User: The target is a MarR family transcriptional regulator from Enterobacteriaceae: MLDKLGLTYPQYLVMITLWNQDGRTVKELGGILFLESSTLTPLLKRLESAGLITRTRNPKDEREVLIHLTEKGDTLKIEASNITRCIVDTLGMDADAVADIKSSVDKIRDRLHRAQRPDN

The starting design is a 70-residue minibinder: SKKEELEKVKETFEKFPGVFFGGDSEEFEKFSEKLEKFANGDDDDDAVDFLLKHLKRLSIPFDFLLEILN

A model of the two together, with the target as the first chain:
């Protein structure tokens, strides 16, 4: 699946995040993905080299780097959607099944938060 | 039961390793082992932190899948 898009899994997560909302800072992406800048920067450089994003300094704050989709990066969403639908159909999952599993994941996440209490 | 929810999640990730783990079977096995430890009541702070990070990242492709299917 991801080989057809030319993406690694972390790159795929970045692209999904940008398809949801373009023009995010590197810091925002790191927070969403739980990745340090030292890990995220080489990944973004490869996406830029592939022509999928641009990295520009914020004109109002030169310490910030803004990430925008190119036309190629934006158009890739269509192909990703088609491939994802094809995989889900092949595995026999519909929207109700995906939503049910997401609900179970949310419940597990809540239990993990309750378990997150160090003794000291 | 809560154990049933954990098994359902584990089975889903076995079907979609390319979507959720980049096709890295070692990373999936690590996640699966820690998930089983949590299900059995083994409290390991490193395992809980690992699971929380990965489950939160997994919301990204889940939301994309739901958008596509709706």
């Amino acid at each position: 699946m991801l080989d057809k898009l030319g993406l690694t899994y972390p790159q795929y997560l970045v692209m999904i995040t940008l398809w949801n909302q373009d023009g995010r800072t590197v810091k925002e992406l790191g927070g969403i993905l739980f990745l340090e800048s030292s890990t995220l920067t080489p990944l973004l450089k490869r996406l830029e080299s592939a022509g999928l994003i641009t990295r520009t300094r914020n004109p109002k704050d030169e310490r910030e780097v803004l990430i925008h989709l190119t036309e190629k990066g934006d158009t890739l969403k269509i192909e990703a959607s088609n491939i994802t639908r094809c995989i889900v159909d092949t595995l026999g999952m519909d929207a109700d099944a995906v939503a049910d599993i997401k609900s179970s994941v949310d419940k597990i996440r809540d239990r993990l938060h309750r378990a997150q209490r160090p003794d000291n | 039961s809560k154990k049933e929810e954990l098994e359902k999640v584990k089975e889903t990730f076995e079907k979609f390793p390319g979507v959720f783990f980049g096709g890295d079977s070692e990373e999936f096995e690590k996640f699966s082992e820690k998930l089983e430890k949590f299900a059995n009541g083994d409290d390991d702070d490193d395992a809980v932190d690992f699971l929380l990070k990965h489950l939160k990242r997994l919301s990204i492709p889940f939301d994309f899948l739901l958008e596509i299917l709706n």

Where do they meet?

Reply: The binder's first helix lies along target I101, V105 and I108. Its third runs from target L112 past F34, L13 and I16 to T84 and V98. Charged target residues such as K77, D100 and K107 border this largely hydrophobic surface. All structures and binding outcomes here are computed, and none has experimental support.

User: The first variant makes the binder edits F38->M, L55->V and L58->F. F38 touches target R111 and L112, L55 touches V105 and R109, and L58 grazes Y9. How does the predicted favourability of binding change?

Reply: It goes down, so the start remains the working design. M38 loses target R111, V55 loses V105, and F58 still only grazes Y9. The smaller side chains may fill the interface less well.

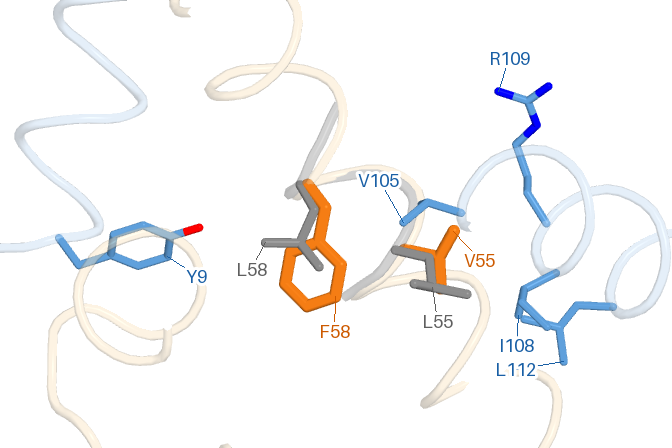
L55->V and L58->F near target Y9, V105 and R109, with old side chains gray, new ones orange and target residues blue. These views use one predicted model apiece and draw its polar contacts as dashes; a bond that most other predictions lack is treated as absent in the text.

User: Next are E5->Q and F64->L. E5 forms a salt bridge with target K107, and F64 rests against I16, W19, K77 and A80. Is complex formation favoured or disfavoured?

Reply: Neither, by prediction, so the working design stays. Q5 hydrogen-bonds to target R111 instead, and L64 keeps only I16. New contacts elsewhere, with target I87 and I101, may compensate.

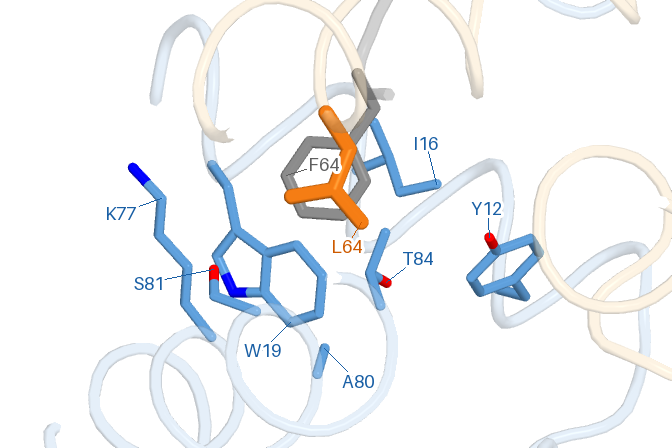
F64->L near target I16, W19, K77 and A80.

User: Tell me whether L6->I and L65->M leave the binder holding the target better or worse than the working design. L6 meets target I108, and L65 meets V98.

Reply: Better, as modelled, and this becomes the working design. I6 keeps target I108, while M65 adds T84 and V88. Methionine's longer, flexible chain plausibly bridges these neighbouring helices, though neither edit is tested alone.

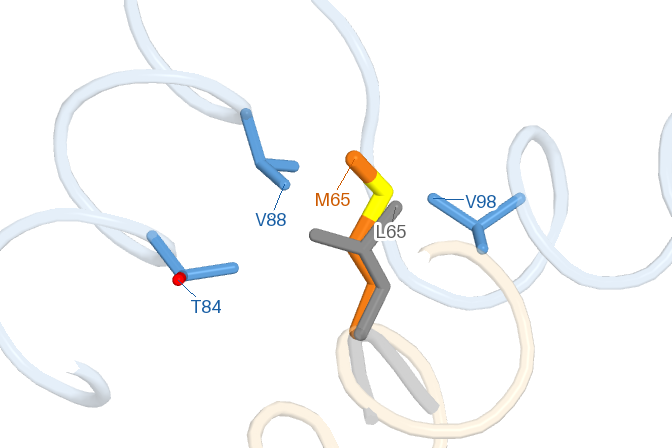
L65->M near target T84, V88 and V98.

User: L51 sits against target L112, and L66 against V98, A99 and K102. What's the verdict on L51->Q with L66->M?

Reply: Unfavourable, with weaker predicted binding, so both are dropped. Q51 sets a polar amide against hydrophobic target L112, and M66 retains only V98. Either could cost packing.

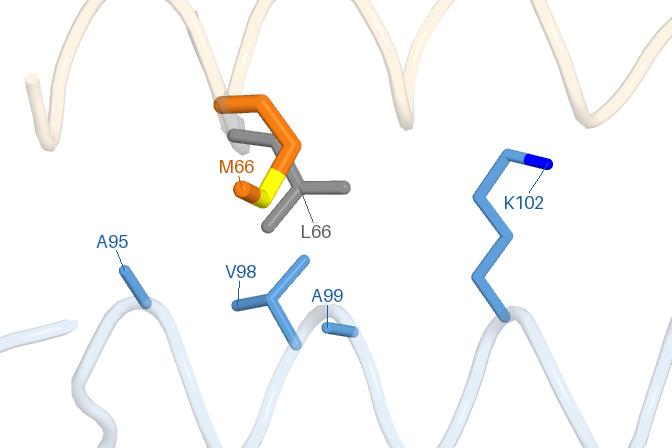
L66->M near target V98, A99 and K102.

User: T12 touches target I101, and S59 skims R109. How do T12->L and S59->H affect the favourability of binding?

Reply: It is essentially unaffected in the prediction, and neither is kept. L12 shifts to target L91, and H59 hydrogen-bonds to D106 and R109. Exposed hydrogen bonds compete with water, which may limit their value.

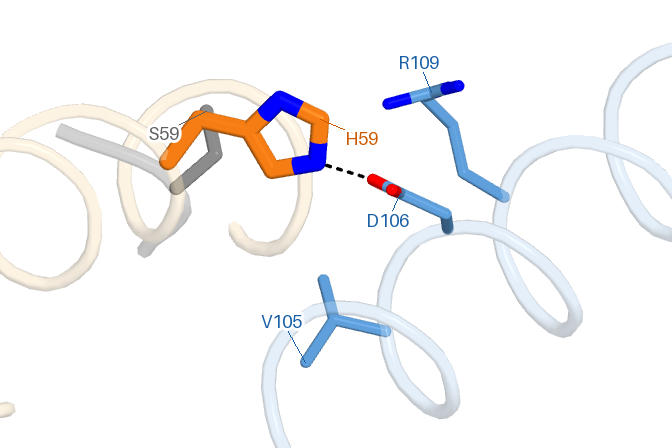
S59->H near target D106 and R109.

User: K2 lies against target R111, and R57 hydrogen-bonds to the backbone of L33 and F34. Do K2->L and R57->E favour complex formation?

Reply: Predicted formation is about unchanged, so the working design stands. L2 adds target I108, while E57 gives up the backbone bonds and touches L13. Those bonds may be dispensable, or the extra packing offsets their loss.

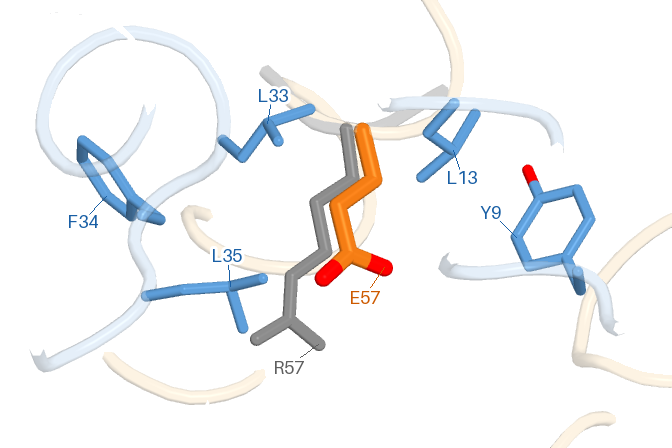
R57->E near target L13, L33 and F34.

User: Is binding stronger or weaker with F16->H, K53->L and I60->L? F16 contacts target L91, K53 contacts F34, and I60 contacts L13 and I16.

Reply: Modelled binding looks about equal, and none carries forward. H16 adds target I87, L53 keeps F34, and L60 swaps I16 for I32. These positions seem to accept alternative packing.

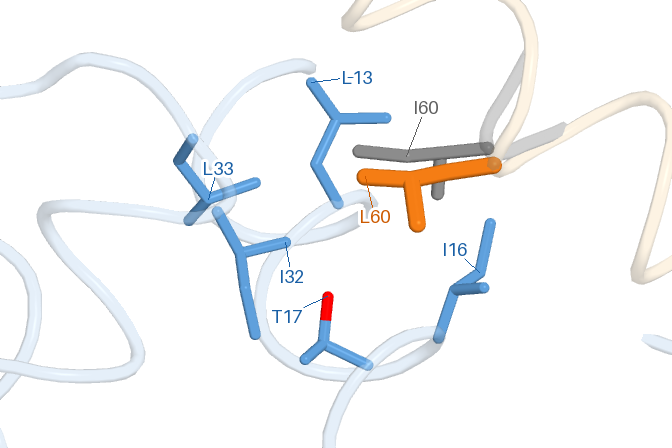
I60->L near target L13, I16 and I32.

User: K8 pairs with target D100, and I68 covers S81, T84 and R85. What's the verdict on K8->L with I68->V?

Reply: Neutral, with predicted binding unchanged, so neither is adopted. L8 trades the salt bridge for contact with target I101, and V68 loses T84. Neither lost interaction appears essential.

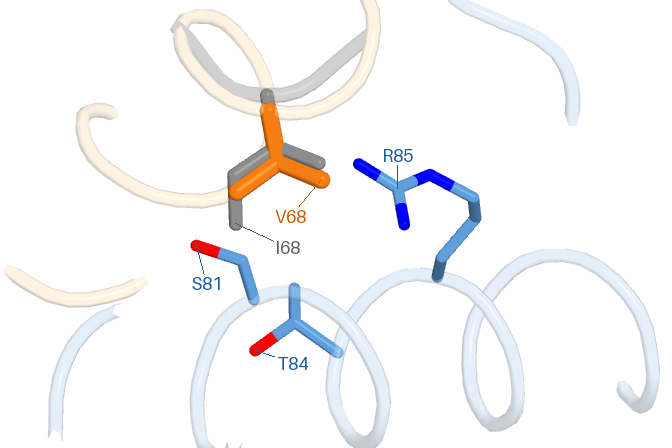
I68->V near target S81, T84 and R85.

User: E5 now hydrogen-bonds to target S104, pairs with K107 and touches I108, while T12 meets I101. What do E5->L and T12->I do to binding favourability?

Reply: It goes down in the prediction, and both are discarded. L5 keeps the same target neighbours without the polar bonds, and I12 still meets I101. Since glutamine is tolerated at binder position 5, polarity may matter more there than charge.

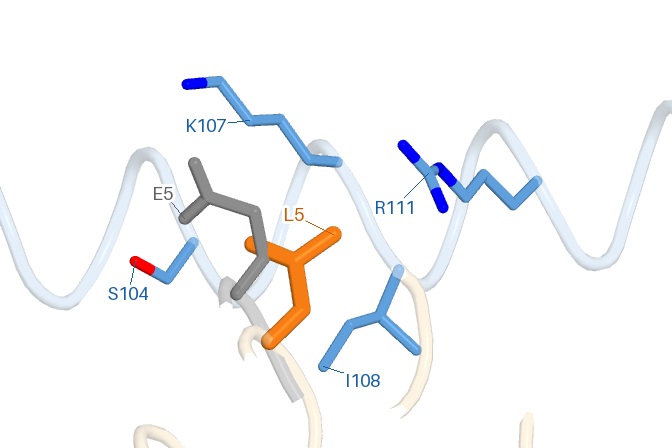
E5->L near target S104, K107 and I108.

User: Take E5->I, F64->H and M65->L. E5 has those same bonds, F64 touches target I16, W19, K77, A80 and T84, and M65 spans T84, V88 and V98. Is complex formation favoured?

Reply: It is predicted to be disfavoured, so the working design holds. I5 makes no polar bonds, H64 keeps only target I16, and L65 only V98. Leucine at 64 sheds similar contacts without evident cost, so positions 5 and 65, or histidine's polarity, are likelier causes.

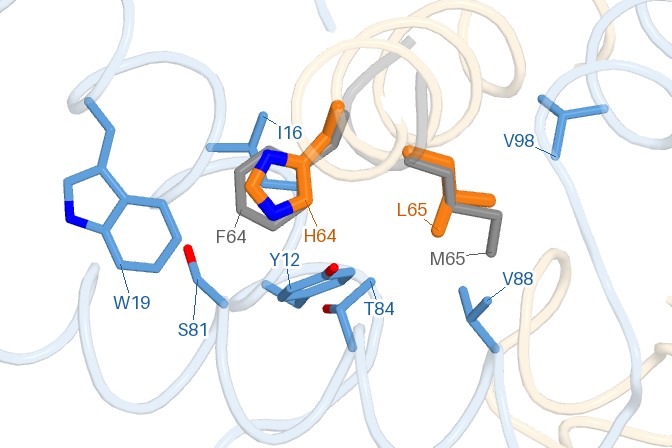
F64->H and M65->L near target I16, W19, T84, V88 and V98.

User: Next come L35->W, M65->E and I68->L. L35 hardly reaches target I108, M65 spans T84, V88 and V98, and I68 covers S81, T84 and R85. Does this variant hold the target more or less tightly than the working design?

Reply: Less tightly, as computed, and all three edits are dropped. W35 settles against target I108, but E65 keeps only T84 and L68 loses R85. A carboxylate probably suits the valine patch poorly.

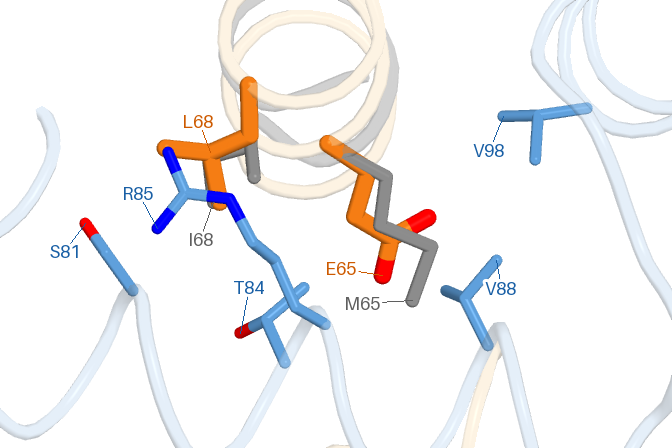
I68->L and M65->E near target T84, R85, V88 and V98.

User: What's the verdict on E5->D with F62->L? E5 bonds to target S104 and K107, and F62 touches I101 and K102.

Reply: Favourable: predicted binding improves, giving a new working design. D5 keeps the hydrogen bond to target S104 without the salt bridge, and L62 keeps K102. Binder F13 gains target I101, and binder F20 regains a backbone hydrogen bond to target Y9. Smaller side chains may let the binder seat better, though the credit cannot be divided.

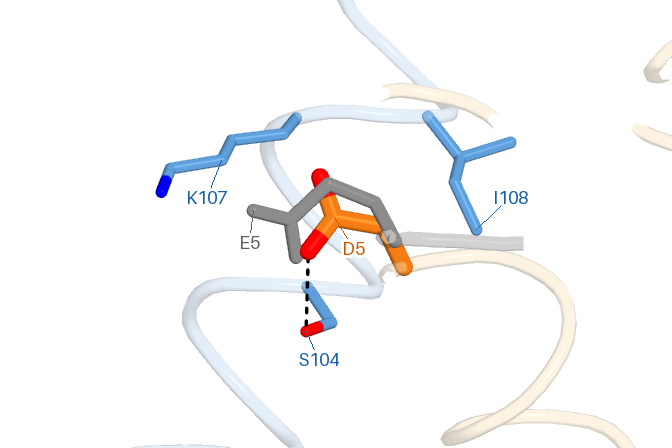
E5->D near target S104, K107 and I108.

User: S1 has no lasting target contact, L55 touches target V105, I108 and R109, and L62 touches K102. How do S1->P, L55->V and L62->R affect favourability?

Reply: It falls sharply in the prediction, so none is kept. P1 stays clear of the target, and V55 retains only R109. R62 pairs with target D106 but sits near positive K102 and R109. Repulsion and lost hydrophobic packing probably combine.

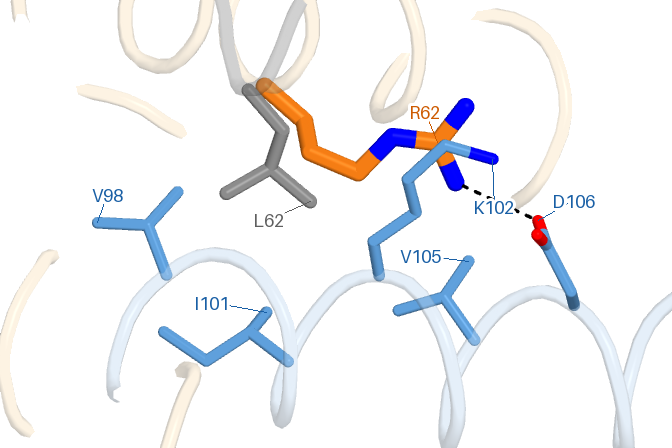
L62->R near target K102 and D106.

User: L51 rests on target L112, and L52 on R109, L112 and H113. Do L51->D and L52->K favour or disfavour the complex?

Reply: They are predicted to disfavour it strongly, and both are rejected. D51 bonds to target R109 and H113, and K52 turns to F34. Both leave target L112, as does binder V48, and the polar bonds apparently cannot replace that hydrophobic cover.

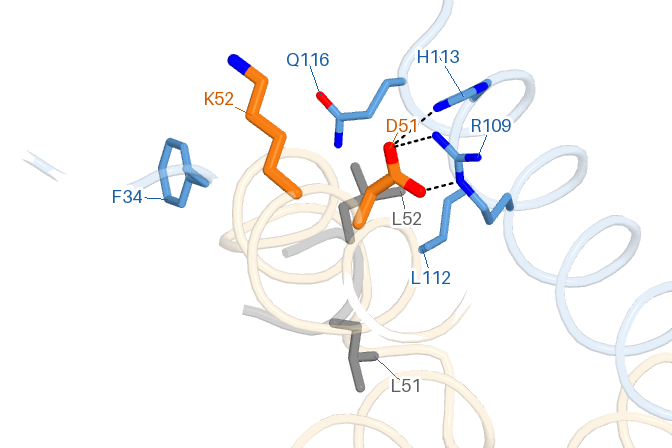
L51->D and L52->K near target F34, R109, L112 and H113.

User: F13 touches target I101, and F16 touches T90 and L91. Tell me whether the variant with F13->A and F16->L binds better or worse.

Reply: Neither; expected binding is about equal, and the working design stays. A13 has no persistent target contact, while L16 keeps target L91. These aromatic rings seem to contribute little.

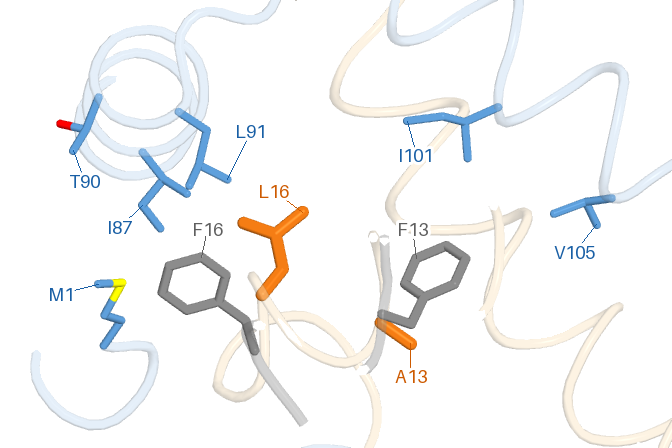
F13->A and F16->L near target T90, L91 and I101.

User: K2 meets target R111, D45 makes no stable contact, and D49 hydrogen-bonds to target Q116. What's the verdict on K2->L, D45->N and D49->K?

Reply: Favourable, with stronger predicted binding, and this becomes the working design. L2 keeps target R111, N45 brushes Q116, R117 and D119, and K49 forms a salt bridge with D119. Less negative charge near target D119 may help. K2->L also appears in an earlier neutral variant, so its share is uncertain.

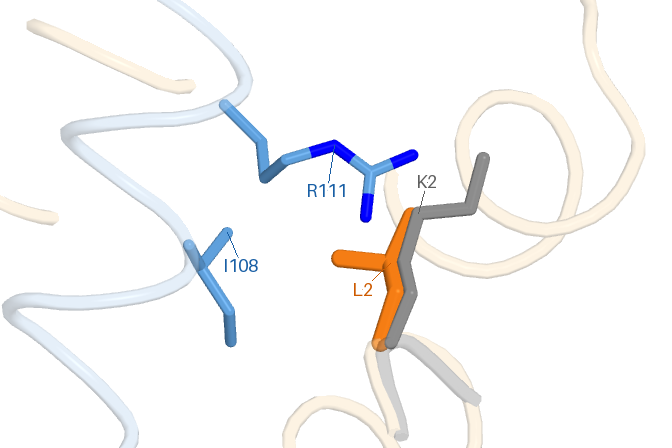
K2->L near target I108 and R111.

User: F16 touches target L91, K49 pairs with D119, and L58 grazes Y9. How does favourability respond to F16->M, K49->D and L58->F?

Reply: It is about unaffected, as modelled, so none is retained. M16 adds target I87, D49 returns to Q116, and F58 remains marginal at Y9. The D119 salt bridge alone therefore seems unlikely to explain the previous gain.

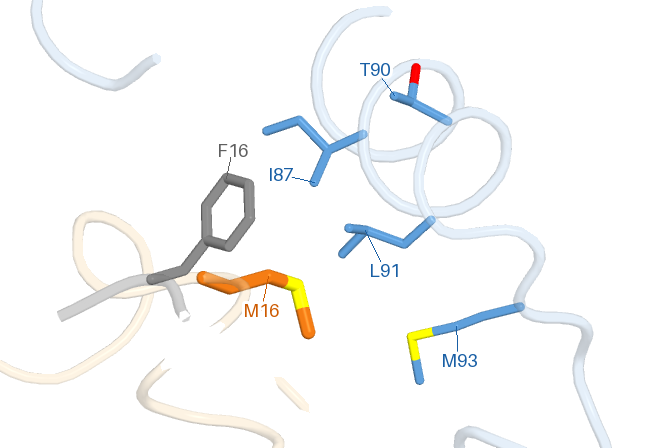
F16->M near target I87 and L91.

User: F21 just reaches target Y9, and I68 covers S81, T84 and R85. Is complex formation favoured by F21->Q with I68->V?

Reply: Predicted formation is much the same, leaving the working design in place. Q21 makes no lasting contact, and V68 keeps isoleucine's target partners. A slightly smaller branched side chain appears sufficient there.

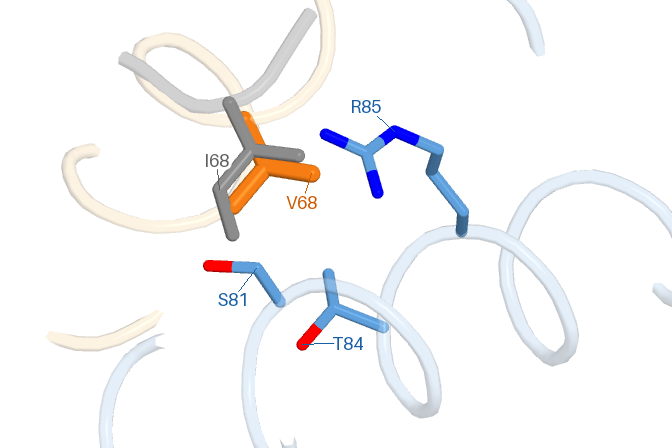
I68->V near target S81, T84 and R85.

User: T12 meets target I101, and L51 meets L112. With T12->S and L51->W, does the binder bind better or worse than the working design?

Reply: Far worse, by prediction, so both are dropped. S12 and W51 keep the same target partners, so their contacts do not explain the drop. Tryptophan may be too bulky, and every variant replacing binder L51 fares worse, though always alongside another edit.

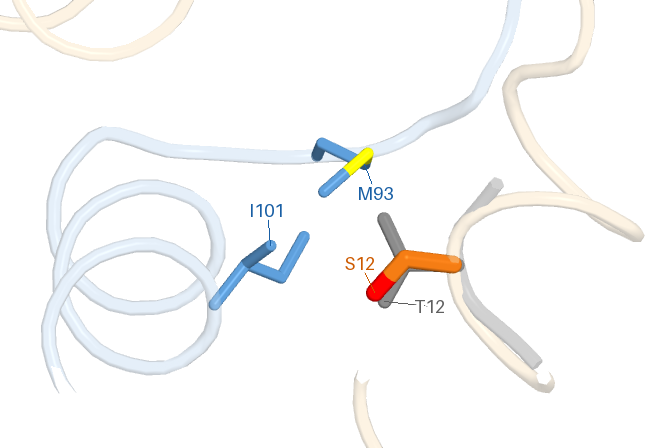
T12->S near target M93 and I101.

User: Which design is best overall?

Reply: The one carrying K2->L, E5->D, L6->I, D45->N, D49->K, F62->L and L65->M. Its interface is modelled confidently, with far better predicted binding than the start.

Its sequence is: SLKEDIEKVKETFEKFPGVFFGGDSEEFEKFSEKLEKFANGDDDNDAVKFLLKHLKRLSIPLDFMLEILN

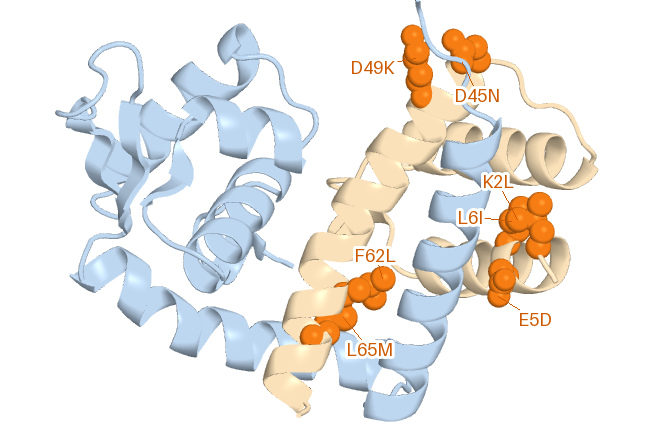
The final complex, with the target pale blue, the binder pale orange and side chains differing from the start as orange spheres.

User: What does this target want from a binder?

Reply: The predictions favour hydrophobic cover along the target helix from V98 to L112. That means leucines at binder 51 and 52 over target L112, leucine at 55 against V105 and I108, and leucines at 62 and 66 near K102. Binder I6 and V9 cover target I108 from the first helix, and methionine at 65 reaches target T84 and V88.

They also favour a polar residue at binder 5, with aspartate bonding to target S104 in the best design, and perhaps less negative charge near target D119. Binder positions 13, 16, 57 and 68 tolerate some change.

The predictions argue against polar or bulky residues at 51, charges at 52, 62 or 65, valine at 55 and aliphatic residues at 5. Because the edits come in groups, each single-position preference is an inference.